Q: A lone tyrosine stands out in a helical site rich in charged side chains. The site belongs to a WXG100 family type VII secretion target from Lachnospiraceae: MGRTQIVWKYSNIELLLNIIENANSDIEELMSEIREQNRVLSESMSGSSKESFESSYLKLHSHMIKLRIELEDLVAKGRDAVRLTKEQDEKIAGKIGKRKG

The starting binder is an antibody Fv, numbered sequentially along each chain: VH: EVQLQESGPSLVKPSQTLSLTCSVTGDSITYGIQSWIRKFPGNKLEYMGYIRYSGRTGYHPSLKSRISITRDTSKNQHYLQLSSVTTEDTATYYCANTFLPYWGEGTLVTVSA VL: DIVLTQSPATLSVTPGDSVSLSCRASQSDYPSSHWYQQKSHESPRLLIKYGKYRVSGIPSRFSGSGSGTDFTLSINSVETEDFGMYFCQQHEGGGNTFGGGTKLEIK

The predicted pose of the binder on its target:
Amino acid sequence: MGRTQIVWKYSNIELLLNIIENANSDIEELMSEIREQNRVLSESMSGSSKESFESSYLKLHSHMIKLRIELEDLVAKGRDAVRLTKEQDEKIAGKIGKRKG
Amino acid sequence: EVQLQESGPSLVKPSQTLSLTCSVTGDSITYGIQSWIRKFPGNKLEYMGYIRYSGRTGYHPSLKSRISITRDTSKNQHYLQLSSVTTEDTATYYCANTFLPYWGEGTLVTVSA
Amino acid sequence: DIVLTQSPATLSVTPGDSVSLSCRASQSDYPSSHWYQQKSHESPRLLIKYGKYRVSGIPSRFSGSGSGTDFTLSINSVETEDFGMYFCQQHEGGGNTFGGGTKLEIK
Repeated sequence: MGRTQIVWKYSNIELLLNIIENANSDIEELMSEIREQNRVLSESMSGSSKESFESSYLKLHSHMIKLRIELEDLVAKGRDAVRLTKEQDEKIAGKIGKRKG
Repeated sequence: EVQLQESGPSLVKPSQTLSLTCSVTGDSITYGIQSWIRKFPGNKLEYMGYIRYSGRTGYHPSLKSRISITRDTSKNQHYLQLSSVTTEDTATYYCANTFLPYWGEGTLVTVSA
Repeated sequence: DIVLTQSPATLSVTPGDSVSLSCRASQSDYPSSHWYQQKSHESPRLLIKYGKYRVSGIPSRFSGSGSGTDFTLSINSVETEDFGMYFCQQHEGGGNTFGGGTKLEIK
């Protein structure tokens, strides 16, 4: 009863964390594509237009990094919470088995 | 906990194809990014390439004509193939997860006649 | 292709010294660097991500700073377990690159 419900919680949390991990991977892929397009477009520019365009790119890049950091922190905290919950459940299961034996 | 383990031959002859396996436990390779990195005898690291959760790959430009990274999601393994090796490919090869970085222990591959 | 140049190649210090390791990028369009430590017979360990964010479990004596093309890893009061190789890295798709490394060794 409690073990089945706790296992169900692990699976749901792990699924959500995996989805977030994939979102972070998609953001990294997008960052790579945007960087390449910025290089192509910037090479066709000169003077203050080029400087303004490159500055805007670096600002966008910085915001995407901040987002990735938040996603990574969320996954790390979630993985740790799942680990701690599993350790506690194993202690409870050991105590239940001992009482029955 | 996530564990990565490289396996394959420790000695390969020039002109042959180097084939390595990364076995992953504690996490699914259908999420995130799986990578191969090598360290040359002079303590230089080279990022070789990756396979994303979508199956999309990317390779270091200098290796693009000789490298292939593939996977078998049912075995939770990904694979490195490097064709036409020379003695310059002698290195310790690592597999890694680059999102929450876990590295394998590395496997030394020597290319010699 | 981006090139990361680390200096110095070797840094000899006594435990308790504070040190700074330099990484310079050939391009400024990826304005952060990751830092790895690799001790003898061990796999690399990520210390600092995105230039300044210390990974959980890494001692507070490690810190990262810098922007643009110039990045620094600082170690306050080096301990004996800190000796080994240090690498900076920039990662973006398949165009990833590592710096040449700095060896931190006991004087």

How are substitutions judged?

A: Each step is compared with the parent, the best design so far. All structures and binding verdicts here come from computation, not experiment.

Q: What comes of heavy-chain threonine 30 to serine with light-chain glycine 94 to proline?

A: The predicted effect is positive, and both enter the parent. Threonine only grazed target Asn22, and neither new residue makes steady contact. Heavy-chain Phe99 gains packing on target Arg68. Proline may stiffen its loop, but the contacts give no clear explanation.

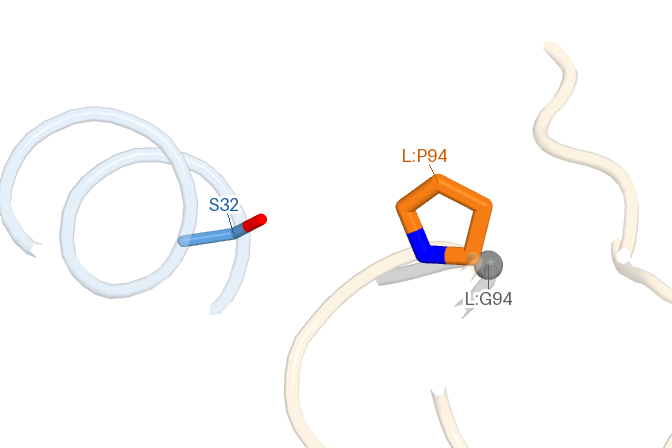
Light-chain glycine 94 to proline near target Ser32, with old side chains gray, new ones orange and target residues blue. Only one of the repeated predictions is pictured each time, with dashes for its possible hydrogen bonds; the text goes by what most predictions agree on, which may be fewer bonds.

Q: Heavy-chain tyrosine 31 to phenylalanine, with light-chain tyrosine 50 to glutamine and proline 94 to glycine?

A: The predicted effect is strongly negative, with no reliable placement of the binder. The parent's Tyr50 lies against target Ile65, Arg68, Ile69 and Glu72; losing that ring may contribute.

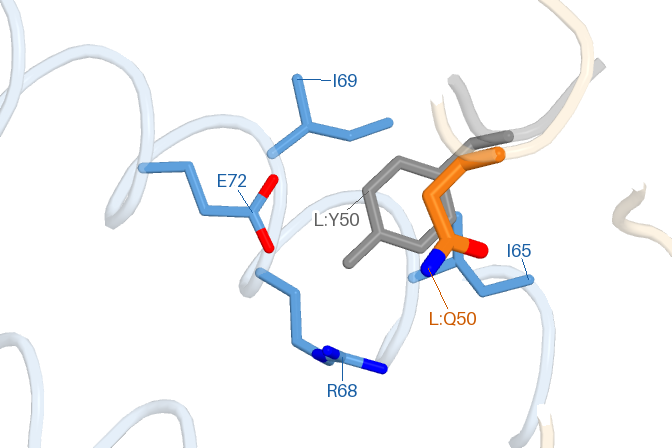
Light-chain tyrosine 50 to glutamine, overlaid on the parent's pose, with target Ile65, Arg68, Ile69 and Glu72.

Q: Heavy-chain tyrosine 31 to asparagine and tyrosine 53 to proline, with light-chain histidine 91 to arginine?

A: Strongly negative in the prediction, and the binder shifts. Asn31 keeps target Asn18 but loses Asn22, while Pro53 gives up target Ser25 and Asp26. Arg91 forms a salt bridge with target Glu28 as heavy-chain Arg52 loses its own, suggesting competition.

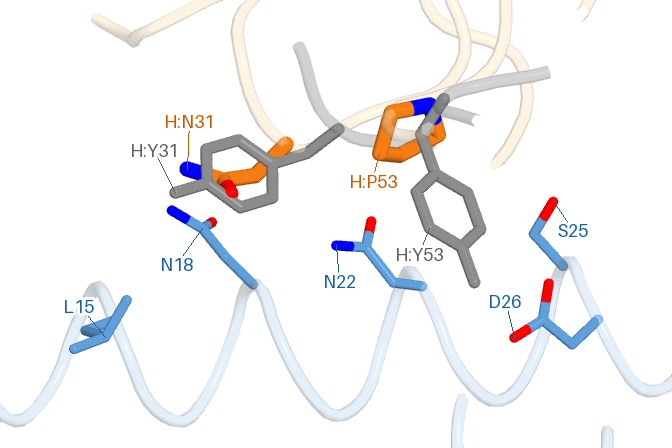
Heavy-chain tyrosine 31 to asparagine and tyrosine 53 to proline, with target Asn18, Asn22, Ser25 and Asp26.

Q: Heavy-chain tyrosine 31 to phenylalanine and light-chain tyrosine 50 to phenylalanine?

A: The predicted effect is negative. Phe31 preserves its packing and Phe50 keeps most, but without a hydroxyl Phe50 cannot hydrogen-bond to target Arg68 and Glu72, a plausible cause.

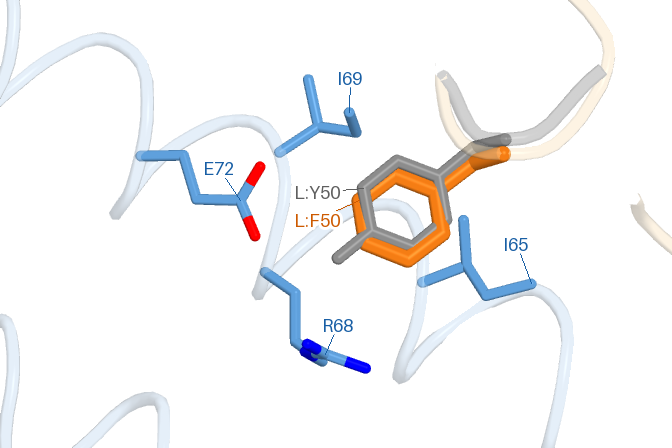
Light-chain tyrosine 50 to phenylalanine beside target Ile65, Arg68, Ile69 and Glu72.

Q: Heavy-chain arginine 56 to lysine, with light-chain aspartate 29 to valine and glycine 93 to glutamate?

A: A large negative effect is predicted. Lys56 retains the salt bridge to target Glu29. Val29, however, loses aspartate's hold on target Arg35 and Tyr57, and Glu93 loses glycine's backbone hydrogen bond to target Glu28, whose charge may repel it.

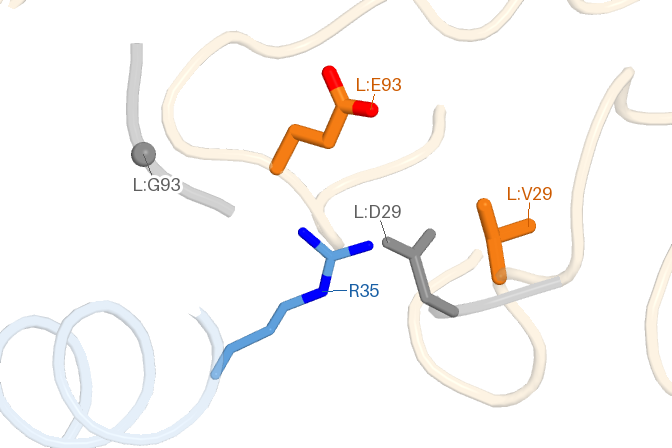
Light-chain aspartate 29 to valine and glycine 93 to glutamate near target Arg35, with the parent overlaid on the new pose.

Q: Heavy-chain isoleucine 33 to glutamine with light-chain aspartate 29 to valine?

A: This pair's predicted effect is negative. Gln33 trades packing on target Ser25 for hydrogen bonds to Ser25 and Glu28, apparently too little compensation as Val29 again loses contact and heavy-chain Arg52 releases Glu28.

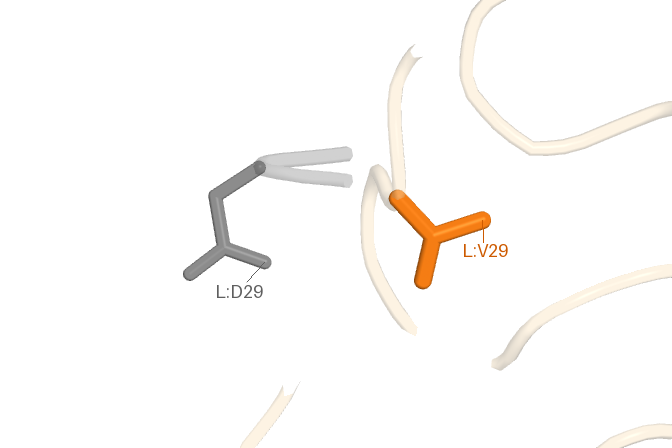
Light-chain aspartate 29 to valine, with the parent overlaid on the new pose and no target residue near enough to draw.

Q: Heavy-chain phenylalanine 99 to valine and light-chain serine 28 to glycine?

A: The prediction is negative. Phe99 reached target Ser25, Glu28 and Arg68, whereas the smaller valine packs only on Glu21. Ser28 merely brushed target Leu58, so the missing ring seems likelier to matter.

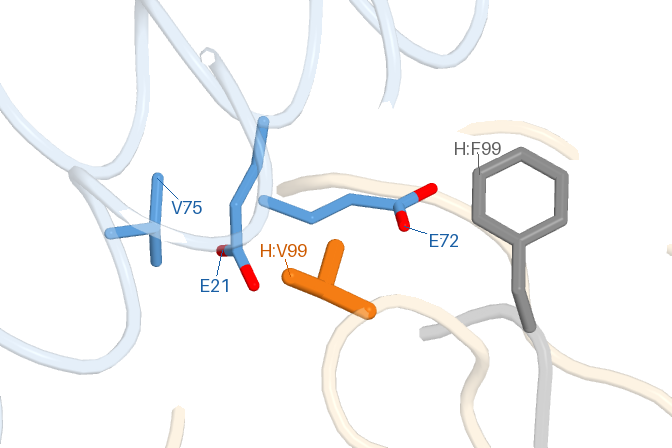
Heavy-chain phenylalanine 99 to valine near target Glu21, Glu72 and Val75, with the parent overlaid on the new pose.

Q: Heavy-chain tyrosine 53 to serine and light-chain aspartate 29 to proline?

A: Their predicted effect is strongly negative. Ser53 hydrogen-bonds to target Asn22 but abandons Ser25 and Asp26. Pro29, lacking both charge and a backbone NH, loses target Arg35 and Tyr57.

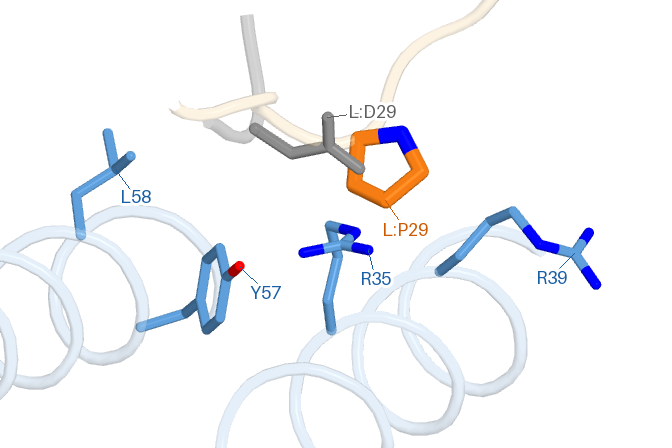
Light-chain aspartate 29 to proline near target Arg35, Tyr57 and Leu58.

Q: Heavy-chain arginine 52 to lysine and tyrosine 53 to histidine, with light-chain glycine 93 to tyrosine?

A: The modelled effect is large and negative. Arginine's broad guanidinium group links target Ser25, Glu28 and Glu29; lysine keeps only Glu29. His53 retains just target Asn22, and Tyr93 has no lasting contact.

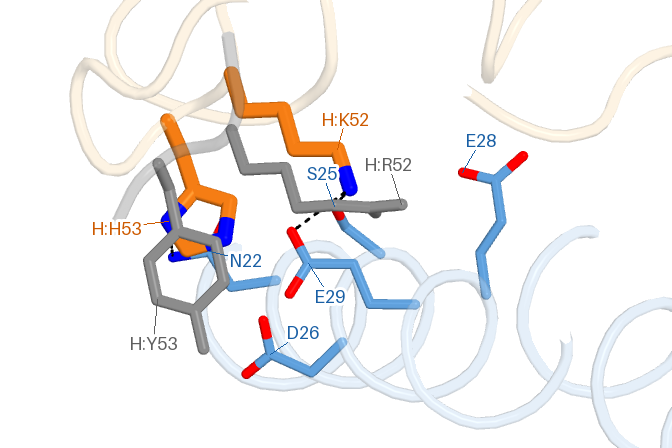
Heavy-chain arginine 52 to lysine and tyrosine 53 to histidine, with target Asn22, Ser25, Asp26, Glu28 and Glu29.

Q: Heavy-chain tyrosine 31 to threonine, with tyrosine 53 to phenylalanine in both chains?

A: The predicted effect is sharply negative, and no dependable pose emerges. Heavy-chain Phe53 lacks the hydroxyl that could bond to target Asp26, but the cause remains unresolved.

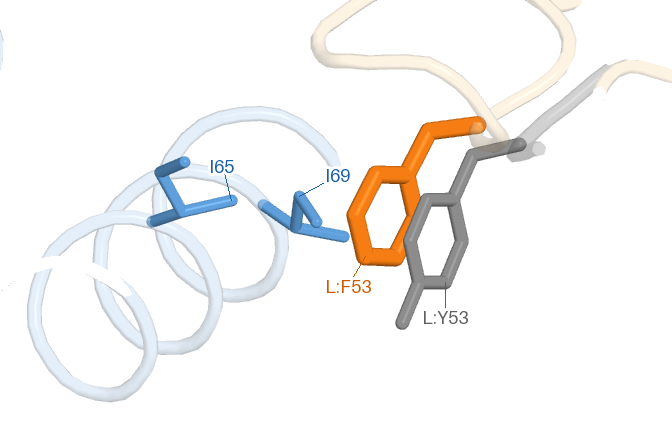
Light-chain tyrosine 53 to phenylalanine, overlaid on the parent's pose, near target Ile65 and Ile69.

Q: Heavy-chain tyrosine 31 to histidine and tyrosine 53 to alanine, with light-chain tyrosine 53 to phenylalanine?

A: Here the predicted effect is negative. His31 exchanges target Asn22 for a hydrogen bond to Glu21, and light-chain Phe53 still covers target Ile69. Ala53 hardly reaches target Asn22, perhaps the costlier change.

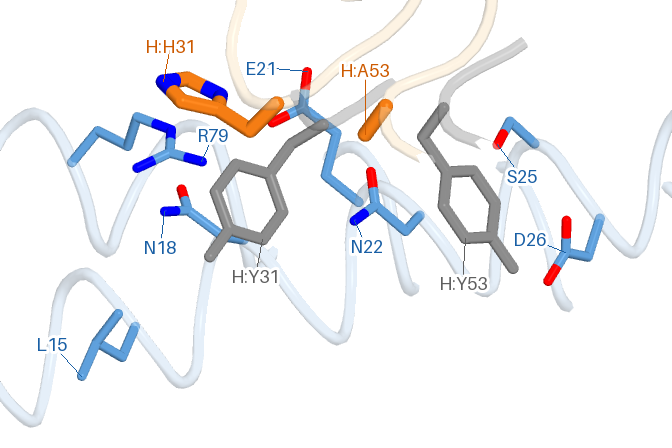
Heavy-chain tyrosine 31 to histidine and tyrosine 53 to alanine, with target Asn18, Glu21, Asn22 and Asp26.

Q: Heavy-chain phenylalanine 99 to tryptophan and light-chain tyrosine 50 to methionine?

A: A strongly negative effect is predicted. Trp99, possibly too bulky, loses phenylalanine's packing and only skims target Glu21. Met50 stays against target Ile65, Arg68 and Ile69 but forfeits the hydrogen bonds to Arg68 and Glu72.

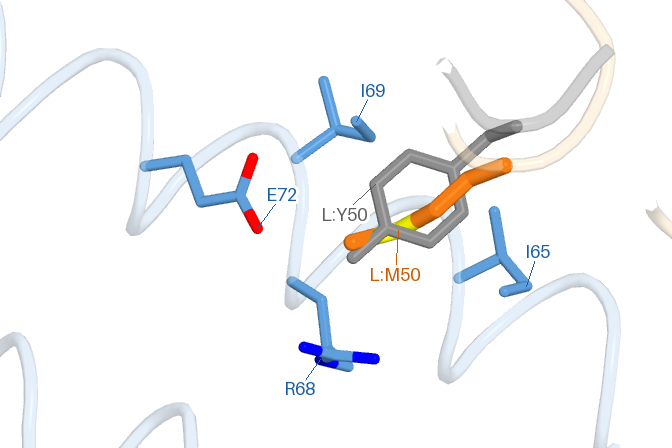
Light-chain tyrosine 50 to methionine beside target Ile65, Arg68, Ile69 and Glu72.

Q: Heavy-chain tyrosine 31 to asparagine and leucine 100 to glutamine, with light-chain glycine 93 to glutamine?

A: The predicted effect is positive, and all three join the parent. Asn31 gives up target Asn22 but hydrogen-bonds to Asn18, while Gln100 just reaches target Ala76. Gln93 packs on target Glu28, and its backbone bonding extends from Glu28 to Ser32 and Arg35. Heavy-chain Phe99 now rests on target Glu21, Glu72 and Val75, and light-chain Asp29 loses its salt bridge. The added hydrogen bonds may help, though no substitution is isolated.

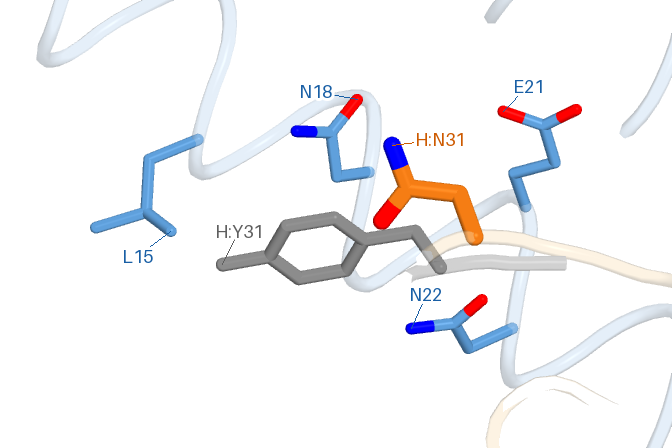
Heavy-chain tyrosine 31 to asparagine near target Asn18, Glu21 and Asn22.

Q: Heavy-chain tyrosine 53 to proline and phenylalanine 99 to asparagine, with light-chain histidine 91 to arginine?

A: The prediction is strongly negative, without a trustworthy pose. Small, polar asparagine probably cannot replace the ring against target Glu21, Asn24, Glu72 and Val75, though Arg91 may also interfere.

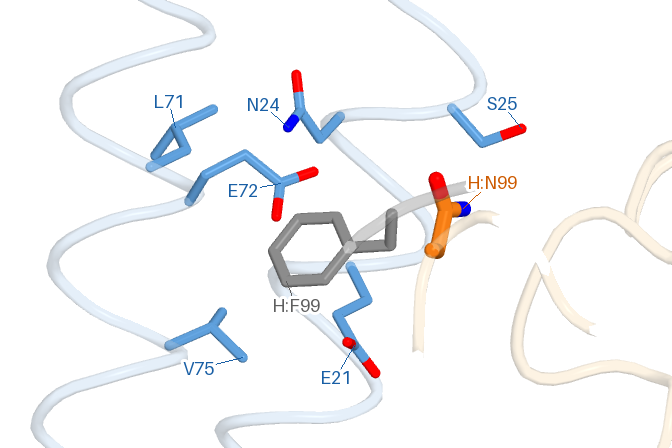
Heavy-chain phenylalanine 99 to asparagine near target Glu21, Asn24, Glu72 and Val75.

Q: Heavy-chain serine 28 to leucine and tyrosine 53 to proline?

A: The predicted effect is about neutral, so the parent stays. Leu28 grazes target Asn18, and Pro53 loses Asp26 and most packing. New backbone hydrogen bonds from heavy-chain Ser30 and Asn31 to target Asn22 may compensate, so Tyr53 appears replaceable in this setting.

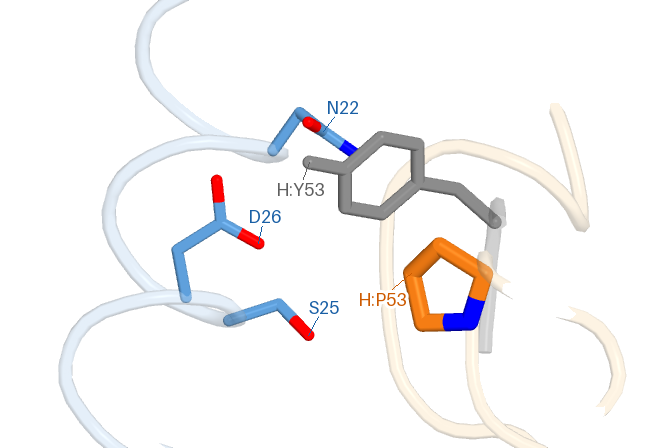
Heavy-chain tyrosine 53 to proline near target Asn22, Ser25 and Asp26.

Q: Heavy-chain tyrosine 53 to leucine and light-chain tyrosine 30 to threonine?

A: Negative, by prediction. Thr30 keeps the packing on target Arg35, but Leu53 scarcely meets target Asn22 and loses Ser25 and Asp26. Heavy-chain Gly32 also loses its bond to Asn22, with no new backbone bonds to compensate.

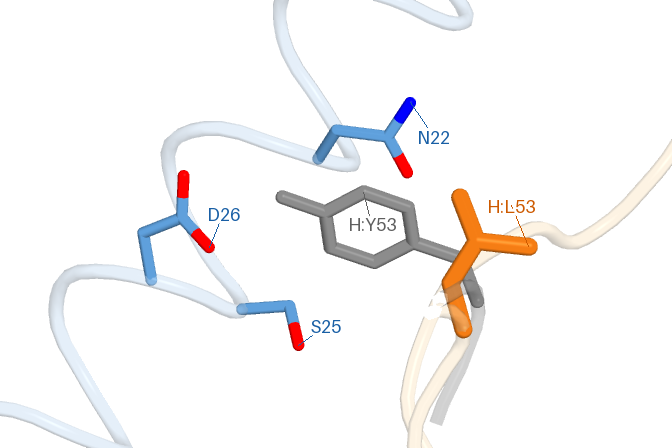
Heavy-chain tyrosine 53 to leucine near target Asn22, Ser25 and Asp26.

Q: Which design comes out best?

A: The one carrying heavy-chain Ser30, Asn31 and Gln100 with light-chain Gln93 and Pro94. Its predicted binding is far better than the start's, with a confidently modelled interface: VH: EVQLQESGPSLVKPSQTLSLTCSVTGDSISNGIQSWIRKFPGNKLEYMGYIRYSGRTGYHPSLKSRISITRDTSKNQHYLQLSSVTTEDTATYYCANTFQPYWGEGTLVTVSA VL: DIVLTQSPATLSVTPGDSVSLSCRASQSDYPSSHWYQQKSHESPRLLIKYGKYRVSGIPSRFSGSGSGTDFTLSINSVETEDFGMYFCQQHEQPGNTFGGGTKLEIK

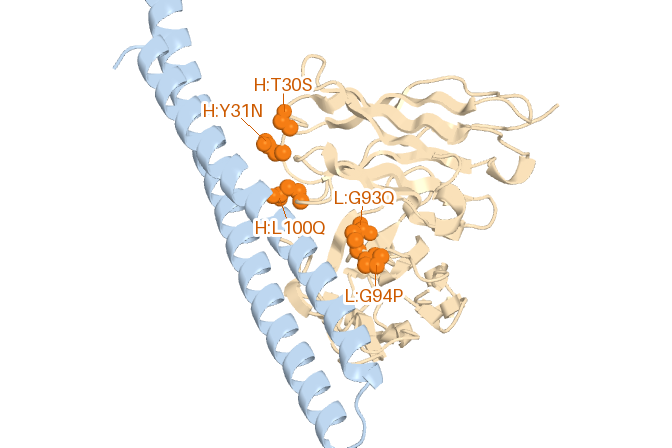
The final complex, target pale blue and binder pale orange, with side chains differing from the start as orange spheres.

Q: What does this target want from a binder?

A: The predictions favor heavy-chain Arg52 and a positive charge at 56 facing the target's acidic Glu28 and Glu29. They favor a mid-sized ring at heavy-chain 99, and light-chain Tyr50, whose ring and hydroxyl suit the target's Ile65, Ile69, Arg68 and Glu72. Light-chain Asp29 fits beside target Arg35 and Tyr57, even without its salt bridge. Neutral amides at heavy-chain 31 and light-chain 93 are favored in combination, and tyrosine remains the safest choice at heavy-chain 53.

They disfavor valine or proline at light-chain 29, arginine at light-chain 91, removing the light-chain Tyr50 hydroxyl, and shrinking or enlarging heavy-chain Phe99. Because substitutions always come in groups, each preference is an inference.